# Designing a minibinder against a DUF3859 domain

The target is a DUF3859 domain-containing protein from Pseudomonadota.

Target sequence: MQPLQRFALEKHRGPYEQWPMRTRVIVDGVLHPTLAIPGYELLRQYQTDLGFVLITNYDCPFEEAVSITLVAPDLSRAISTGTVGAAYYTFWLDDVEWIDANHFRLTCEDAAGDWLVTLRARHIPVLSPAVFIKRRVAPPTQPAA

Starting binder, the first baseline: GFKLSKEEIYAAYDRKVERVVRRYRASGGSSASSSSNEVRIPNFDEKTGKRYVIVVPVDPNFSDAELFQKIRRAVRADFEERLRR

A model of the two together, with the target as the first chain:
């Protein structure tokens, strides 16, 4: 995996209340004709052997969630999206640490533990998603950085 | 059900309010969504699926403490309303 600066998100216009949930992607300065992903701010972007991993949020200071989208290598579609979120909780992305080519740790500010994100080459939509997220609650003896 | 008490949620919110104040001051009281007389805070109600904006009237002459308290009050009122619905 390799960090990128290739992607951006189109800015929505008009009242925030009326924005669609998905945002069209800008690739190398050019608005992609069809590709759209969840979120309003692009926080991280990576190239992997399975495609592009785009990590976004919604810029909601008090009800924030993190979305992880795997985009096909040819940019034709979003293969899978996983989400770190819960009602009445705020998950601000803190860190992304890659463990190997298909696994990374995700941490959030003021949240105990971490999330293990697994990218799967072989997947079955809904039943075995290409972006799989497992929360791991850290023991109380390990403070968040 | 909630695993955090209201008091614990409010303490966490106070840290977020500090962040909102810092961002507003760094912008000089003017941004795409806020102005010298108004702080606009995007939010989301997960249960209803509605995006909305908390609108906080402010004064350009507020101290940081006054601004903090005004925003804090608005955010807590909004949270209480979301719990009631």

All structures here are computer models, and every binding effect is predicted from them rather than measured.

## 1. p.Phe2Trp

Binder Phe2, in the N-terminal loop, has no steady target contact. Is p.Phe2Trp predicted to disrupt association?

Result: No, predicted association is essentially unaffected, and the baseline stays. The larger ring packs against target Phe91 and Arg135, but to no evident benefit.

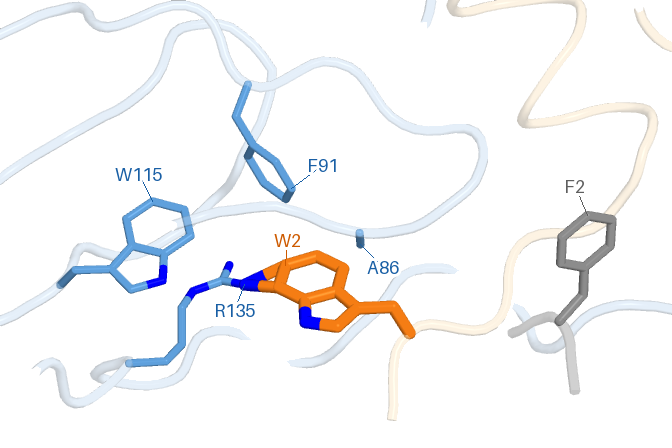
The p.Phe2Trp site near target Phe91 and Arg135, with the old binder overlaid on the new pose (old side chain gray, new orange, target blue). The close-ups each come from a single predicted structure, whose polar contacts are dashed; the text counts only contacts that most of the models share.

## 2. p.Ala12Asn

Binder Ala12, in helix 1, makes no consistent contact. Does p.Ala12Asn make a weaker binder in the model?

Result: No, a much stronger one is predicted, and it becomes the baseline. Asn12 packs on target Tyr89 and hydrogen-bonds to target Thr90. Its amide probably supplies the reach and polarity that a methyl group lacks beside this loop.

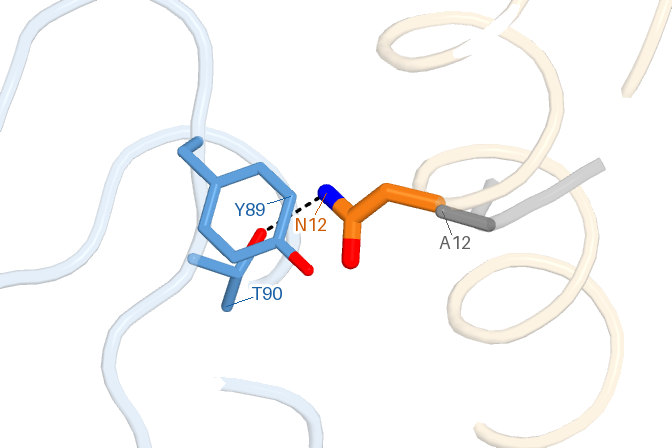
The p.Ala12Asn site with target Tyr89 and Thr90.

## 3. p.Arg19Glu and p.Val20Met

In binder helix 1, Arg19 forms a salt bridge with target Glu109, and Val20 packs on target Pro61 and Phe62. Do these mutations raise, lower or preserve predicted binding?

Result: They lower it, so the baseline holds. Met20 keeps both packing partners, but Glu19 loses contact, and the salt bridges from binder Lys16 and Arg23 also disappear. Charge reversal beside an acidic patch is a plausible cause, though methionine's bulk may contribute.

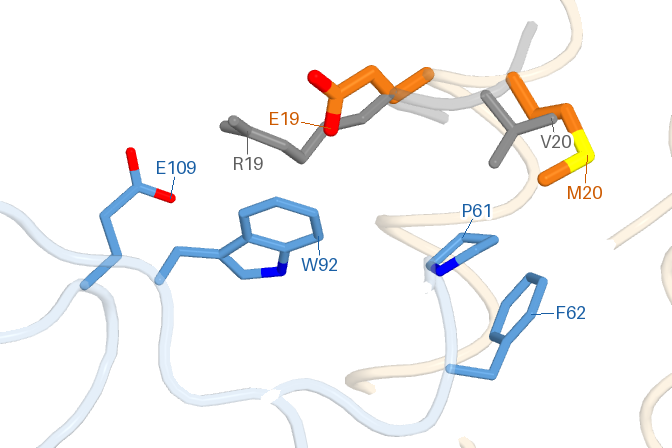
The p.Arg19Glu and p.Val20Met sites with target Pro61, Phe62, Trp92 and Glu109.

## 4. p.Arg23Tyr and p.Arg51Phe

Binder Arg23, in helix 1, pairs with target Asp59. Binder Arg51, in strand 2, packs on target Tyr16, Met21 and Tyr40, and hydrogen-bonds to Tyr40 and the Trp19 backbone. Would this variant be expected to bind less well than the baseline?

Result: Yes, far less well in the model, and it is discarded. Tyr23 has no steady partner. Phe51 extends its packing to target Tyr58 and Cys60 but forms no hydrogen bonds. Losing two positive charges may matter, though neither mutation can be blamed alone.

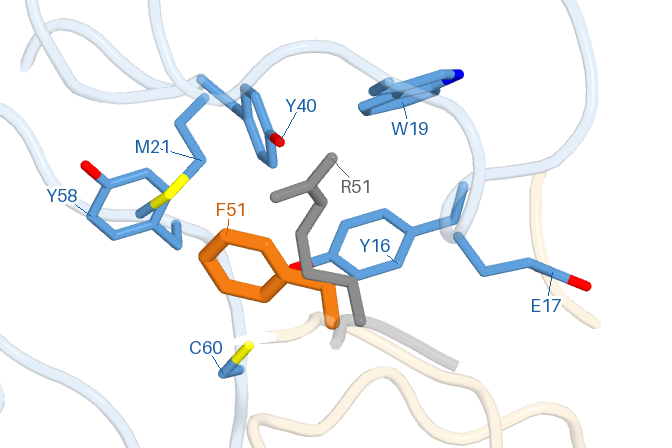
The p.Arg51Phe site with target Tyr16, Trp19, Met21, Tyr40, Tyr58 and Cys60.

## 5. p.Asn43Gly and p.Arg51Lys

Binder Asn43, in strand 1, grazes target Tyr16, Cys60, Phe62 and Glu63, while binder Arg51 sits against target Tyr16, Met21 and Tyr40. Which way do these mutations shift predicted affinity?

Result: Downward; the baseline remains. Lys51 retains arginine's packing and hydrogen bonds, while Gly43 brushes only target Tyr16 and Cys60. Binder Pro42 loses target Pro61, and binder Ile9 loses target Tyr88. Glycine may loosen the strand, but its effect cannot be separated from lysine's.

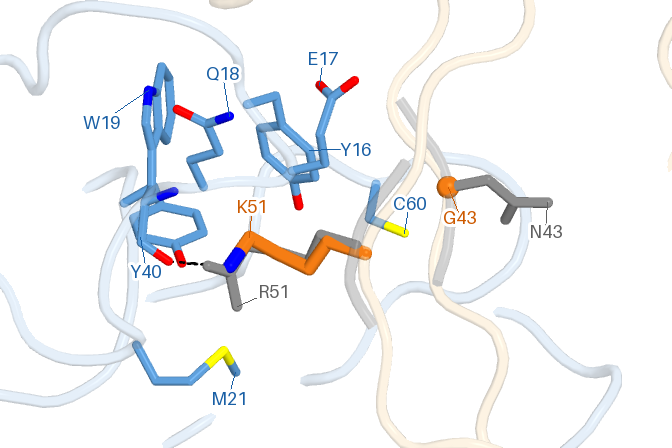
The p.Asn43Gly and p.Arg51Lys sites with target Tyr16, Trp19, Met21, Tyr40 and Cys60.

## 6. p.Asn43Glu

Binder Asn43 lies lightly against the target's Cys60–Glu63 loop. Does p.Asn43Glu disrupt the modelled association?

Result: Yes, predicted association weakens, and the baseline stands. Glu43 packs on target Phe62 and hydrogen-bonds to the backbone of Phe62 and Glu63. It also brings a negative charge close to Glu63, and repulsion may outweigh the added contacts.

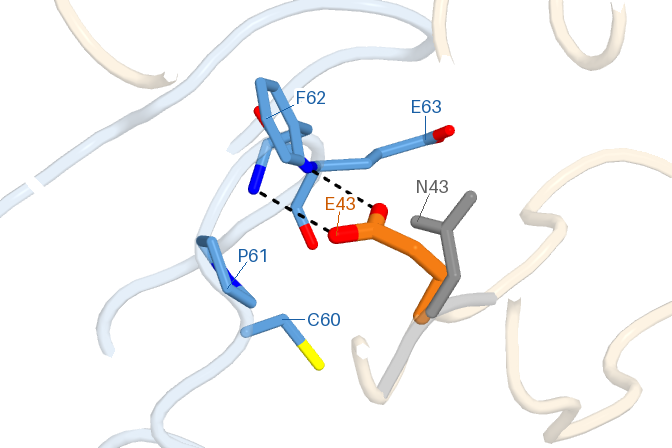
The p.Asn43Glu site with target Cys60, Pro61, Phe62 and Glu63.

## 7. p.Arg15Asn and p.Val17Gly

In binder helix 1, Arg15 packs and forms a salt bridge with target Asp110, while Val17 rests on target Phe62. Do these mutations make a weaker predicted binder?

Result: Yes, a far weaker one, and it is dropped. The model cannot place this variant reliably, so its contacts are unknown. The lost charge, the lost hydrophobic side chain and glycine's tendency to destabilize helices could all contribute.

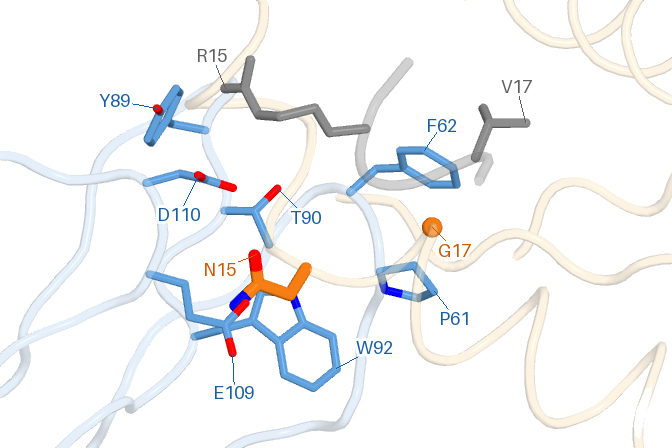
The p.Arg15Asn and p.Val17Gly variant overlaid on the baseline's pose, with target Pro61, Phe62 and Asp110.

## 8. p.Lys3Tyr

Binder Lys3, in the N-terminal loop, has no regular target partner. Does p.Lys3Tyr raise, lower or preserve computed binding?

Result: It roughly preserves it, leaving the baseline in place. Tyr3 finds no partner either, suggesting that this side chain contributes little.

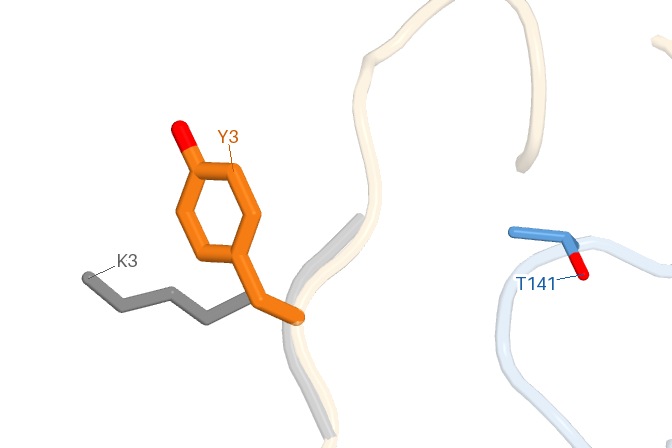
The p.Lys3Tyr site with target Thr141.

## 9. p.Tyr13Trp

Binder Tyr13, in helix 1, packs on target Phe62 and hydrogen-bonds to target Glu63. Would the p.Tyr13Trp variant be predicted to bind less well?

Result: Yes, less well, so tyrosine stays. Trp13 still packs on target Phe62 but hydrogen-bonds to its backbone instead of to Glu63. The bulkier indole seems an imperfect substitute for tyrosine's ring and hydroxyl.

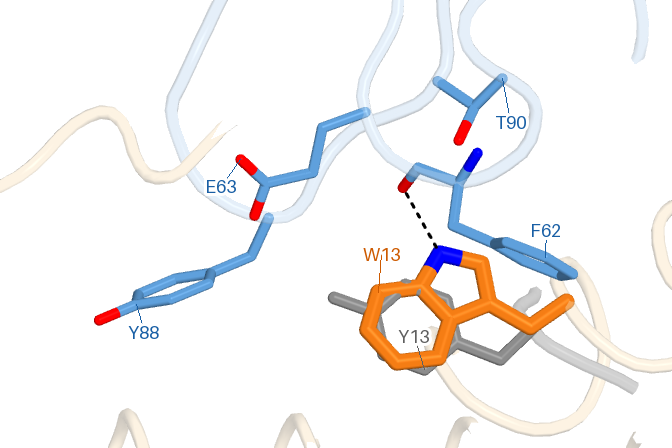
The p.Tyr13Trp site with target Phe62, Glu63, Tyr88 and Thr90.

## 10. p.Tyr13Phe

This mutation removes only the hydroxyl from binder Tyr13, which contacts target Phe62 and Glu63. In which direction does predicted affinity move?

Result: Sharply downward; the baseline is kept. Phe13 packs on target Phe62 without a hydrogen bond. Binder Asn12 also loses target Tyr89 and Thr90, and binder Lys16 loses target Trp92. A polar group here may help position the helix, which would fit tryptophan's milder penalty.

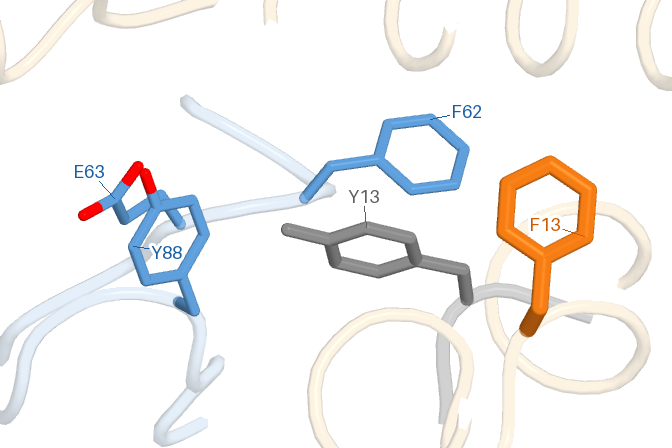
The p.Tyr13Phe site with target Phe62, Glu63 and Tyr88.

## 11. p.Arg23Ala

Binder Arg23 forms a salt bridge from helix 1 to target Asp59. Is p.Arg23Ala expected to disrupt association?

Result: No, predicted association is about the same, and the baseline stays. Ala23 makes no steady contact, and binder Arg51 loses its hydrogen bonds, so these interactions appear dispensable. Variant 4's penalty therefore more likely involves Phe51 or the added bulk of Tyr23.

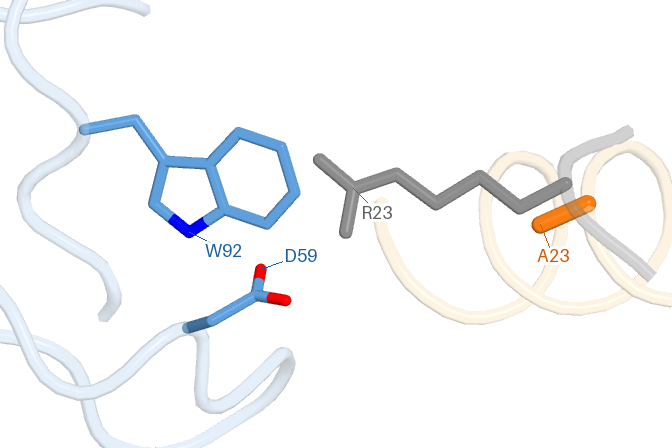
The p.Arg23Ala site with target Asp59 and Trp92.

## 12. p.Glu46Asp

Binder Glu46, in the loop between the strands, packs on target Ala87. Does p.Glu46Asp weaken the binder in the model?

Result: No, predicted binding is about level, and Glu46 is retained. The shorter Asp46 only skims target Ala87 and Tyr88, so the original packing probably adds little.

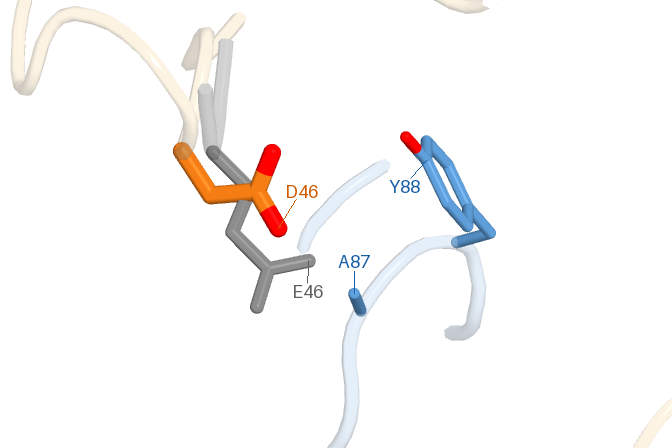
The p.Glu46Asp site with target Ala87 and Tyr88.

## 13. p.Arg82Gln

Binder Arg82, in helix 2, packs on target Glu63 and Tyr88 and forms a salt bridge with Glu63. Does p.Arg82Gln raise, lower or preserve predicted binding?

Result: It more or less preserves it; the baseline continues. Gln82 merely brushes target Tyr88. The lost salt bridge may be worth little because water competes for such charges.

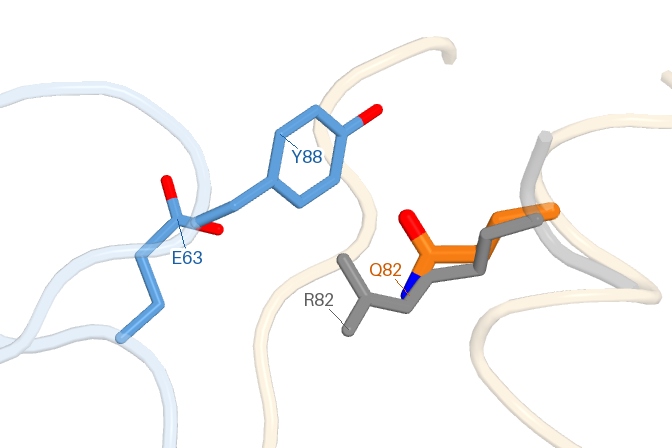
The p.Arg82Gln site with target Glu63 and Tyr88.

## 14. p.Gly1Gln and p.Lys16Gln

Binder Gly1, at the N-terminus, has no steady contact. Binder Lys16, in helix 1, packs on target Phe62, Thr90 and Trp92 and pairs with target Asp110. Would this variant be expected to bind less well than the baseline?

Result: No, it is predicted to bind better, and both mutations enter the baseline. Gln16 gives up the salt bridge but packs on target Pro61, Phe62 and Thr90 and hydrogen-bonds to Trp92. A neutral amide may suit these aromatic surroundings better than a charge. Gln1 has no steady partner, making Gln16 the likelier cause, though neither is tested alone.

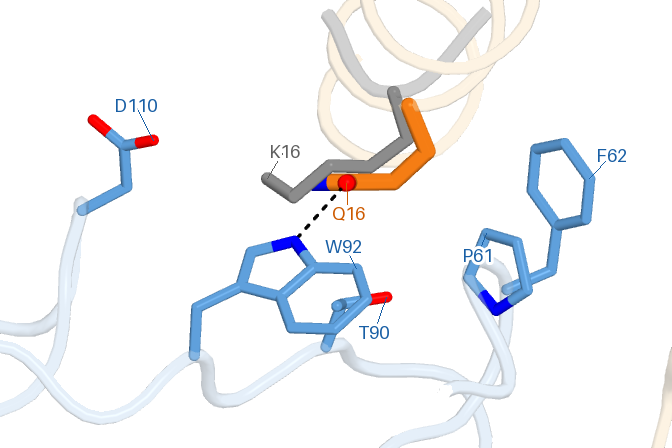
The p.Lys16Gln site with target Pro61, Phe62, Thr90, Trp92 and Asp110.

## 15. p.Phe44Ile

Binder Phe44, in strand 1, makes glancing contact with target Cys60 and Glu63. Which way does p.Phe44Ile shift computed affinity?

Result: Neither way appreciably, so the baseline holds. Ile44 packs on target Cys60, and binder Arg51 regains a hydrogen bond to target Tyr40. Either hydrophobic side chain seems acceptable.

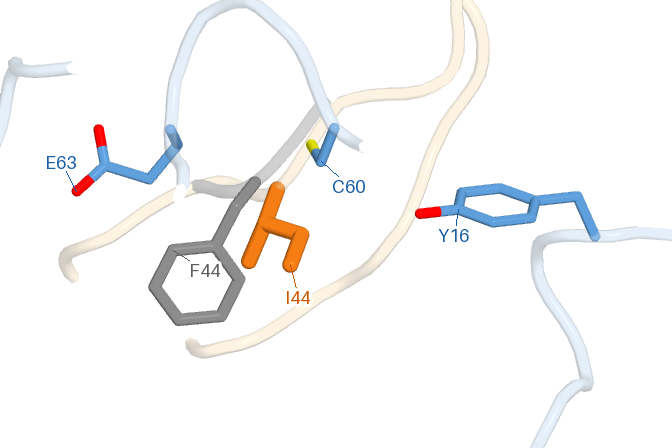
The p.Phe44Ile site with target Tyr16, Cys60 and Glu63.

## 16. p.Gly49Lys

Binder Gly49, in strand 2, has no consistent target contact. Is p.Gly49Lys predicted to disrupt association?

Result: No, modelled association hardly changes, and Gly49 stays. Lys49 also makes no contact, probably lying too far away for its charge to matter.

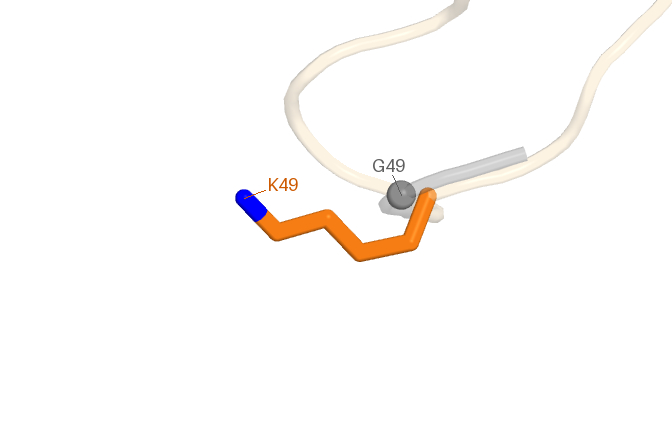
The p.Gly49Lys site, with no target residue close enough to draw.

## 17. p.Tyr52Phe

Binder Tyr52, in strand 2, grazes target Tyr16 and Glu17. Does p.Tyr52Phe make a weaker predicted binder?

Result: No, predicted binding is much the same, and the baseline stands. Phe52 keeps the same faint contacts, so this hydroxyl appears unimportant.

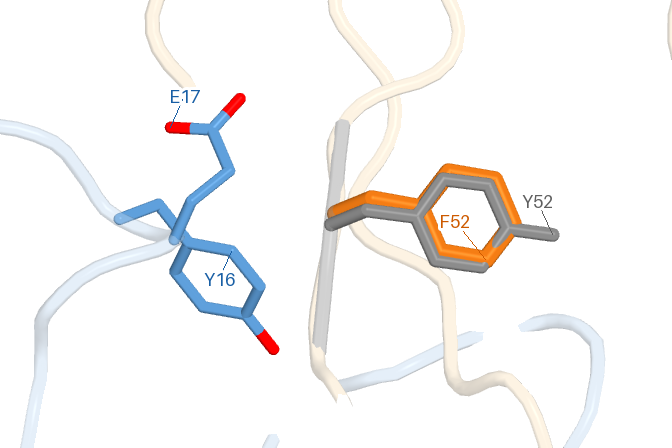
The p.Tyr52Phe site with target Tyr16 and Glu17.

## What the predictions favor

The best design is variant 14, carrying p.Gly1Gln, p.Ala12Asn and p.Lys16Gln. It has a confidently modelled interface and is predicted to bind far better than the starting binder.

Final sequence: QFKLSKEEIYANYDRQVERVVRRYRASGGSSASSSSNEVRIPNFDEKTGKRYVIVVPVDPNFSDAELFQKIRRAVRADFEERLRR

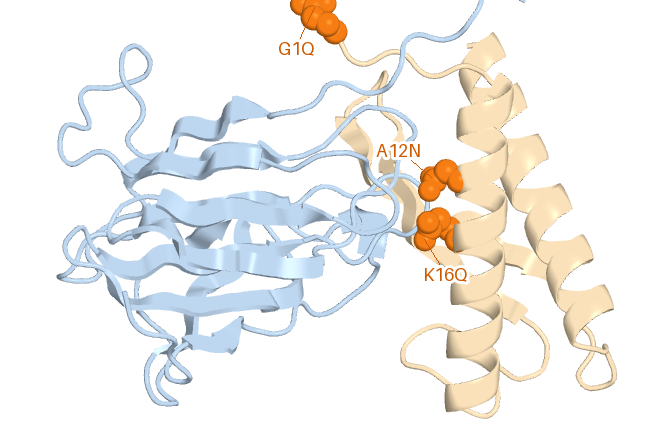
The final complex, with the target pale blue, the binder pale orange and the changed side chains as orange spheres.

The predictions favor a nonpolar cradle for target Pro61 and Phe62, formed by binder Tyr13, Val17, Val20, Ile41 and Val75. Beside it, they favor neutral hydrogen-bonding side chains on helix 1: Asn12 for target Thr90 and, less certainly, Gln16 for target Trp92. Binder position 13 prefers tyrosine to either phenylalanine or tryptophan, although its bond to target Glu63 is absent from the final model.

Binder Arg15 and Arg19 complement target Asp110 and Glu109, while binder Arg51 lies against target Tyr16, Met21 and Tyr40. All three look worth keeping, though each is changed only alongside another mutation. The salt bridges from binder positions 23 and 82 appear individually optional, and positions 2, 3, 44, 46, 49 and 52 tolerate the substitutions tried.

The models argue against an acid at binder position 43 and, more tentatively, against an acid at 19 or glycine at 17 or 43.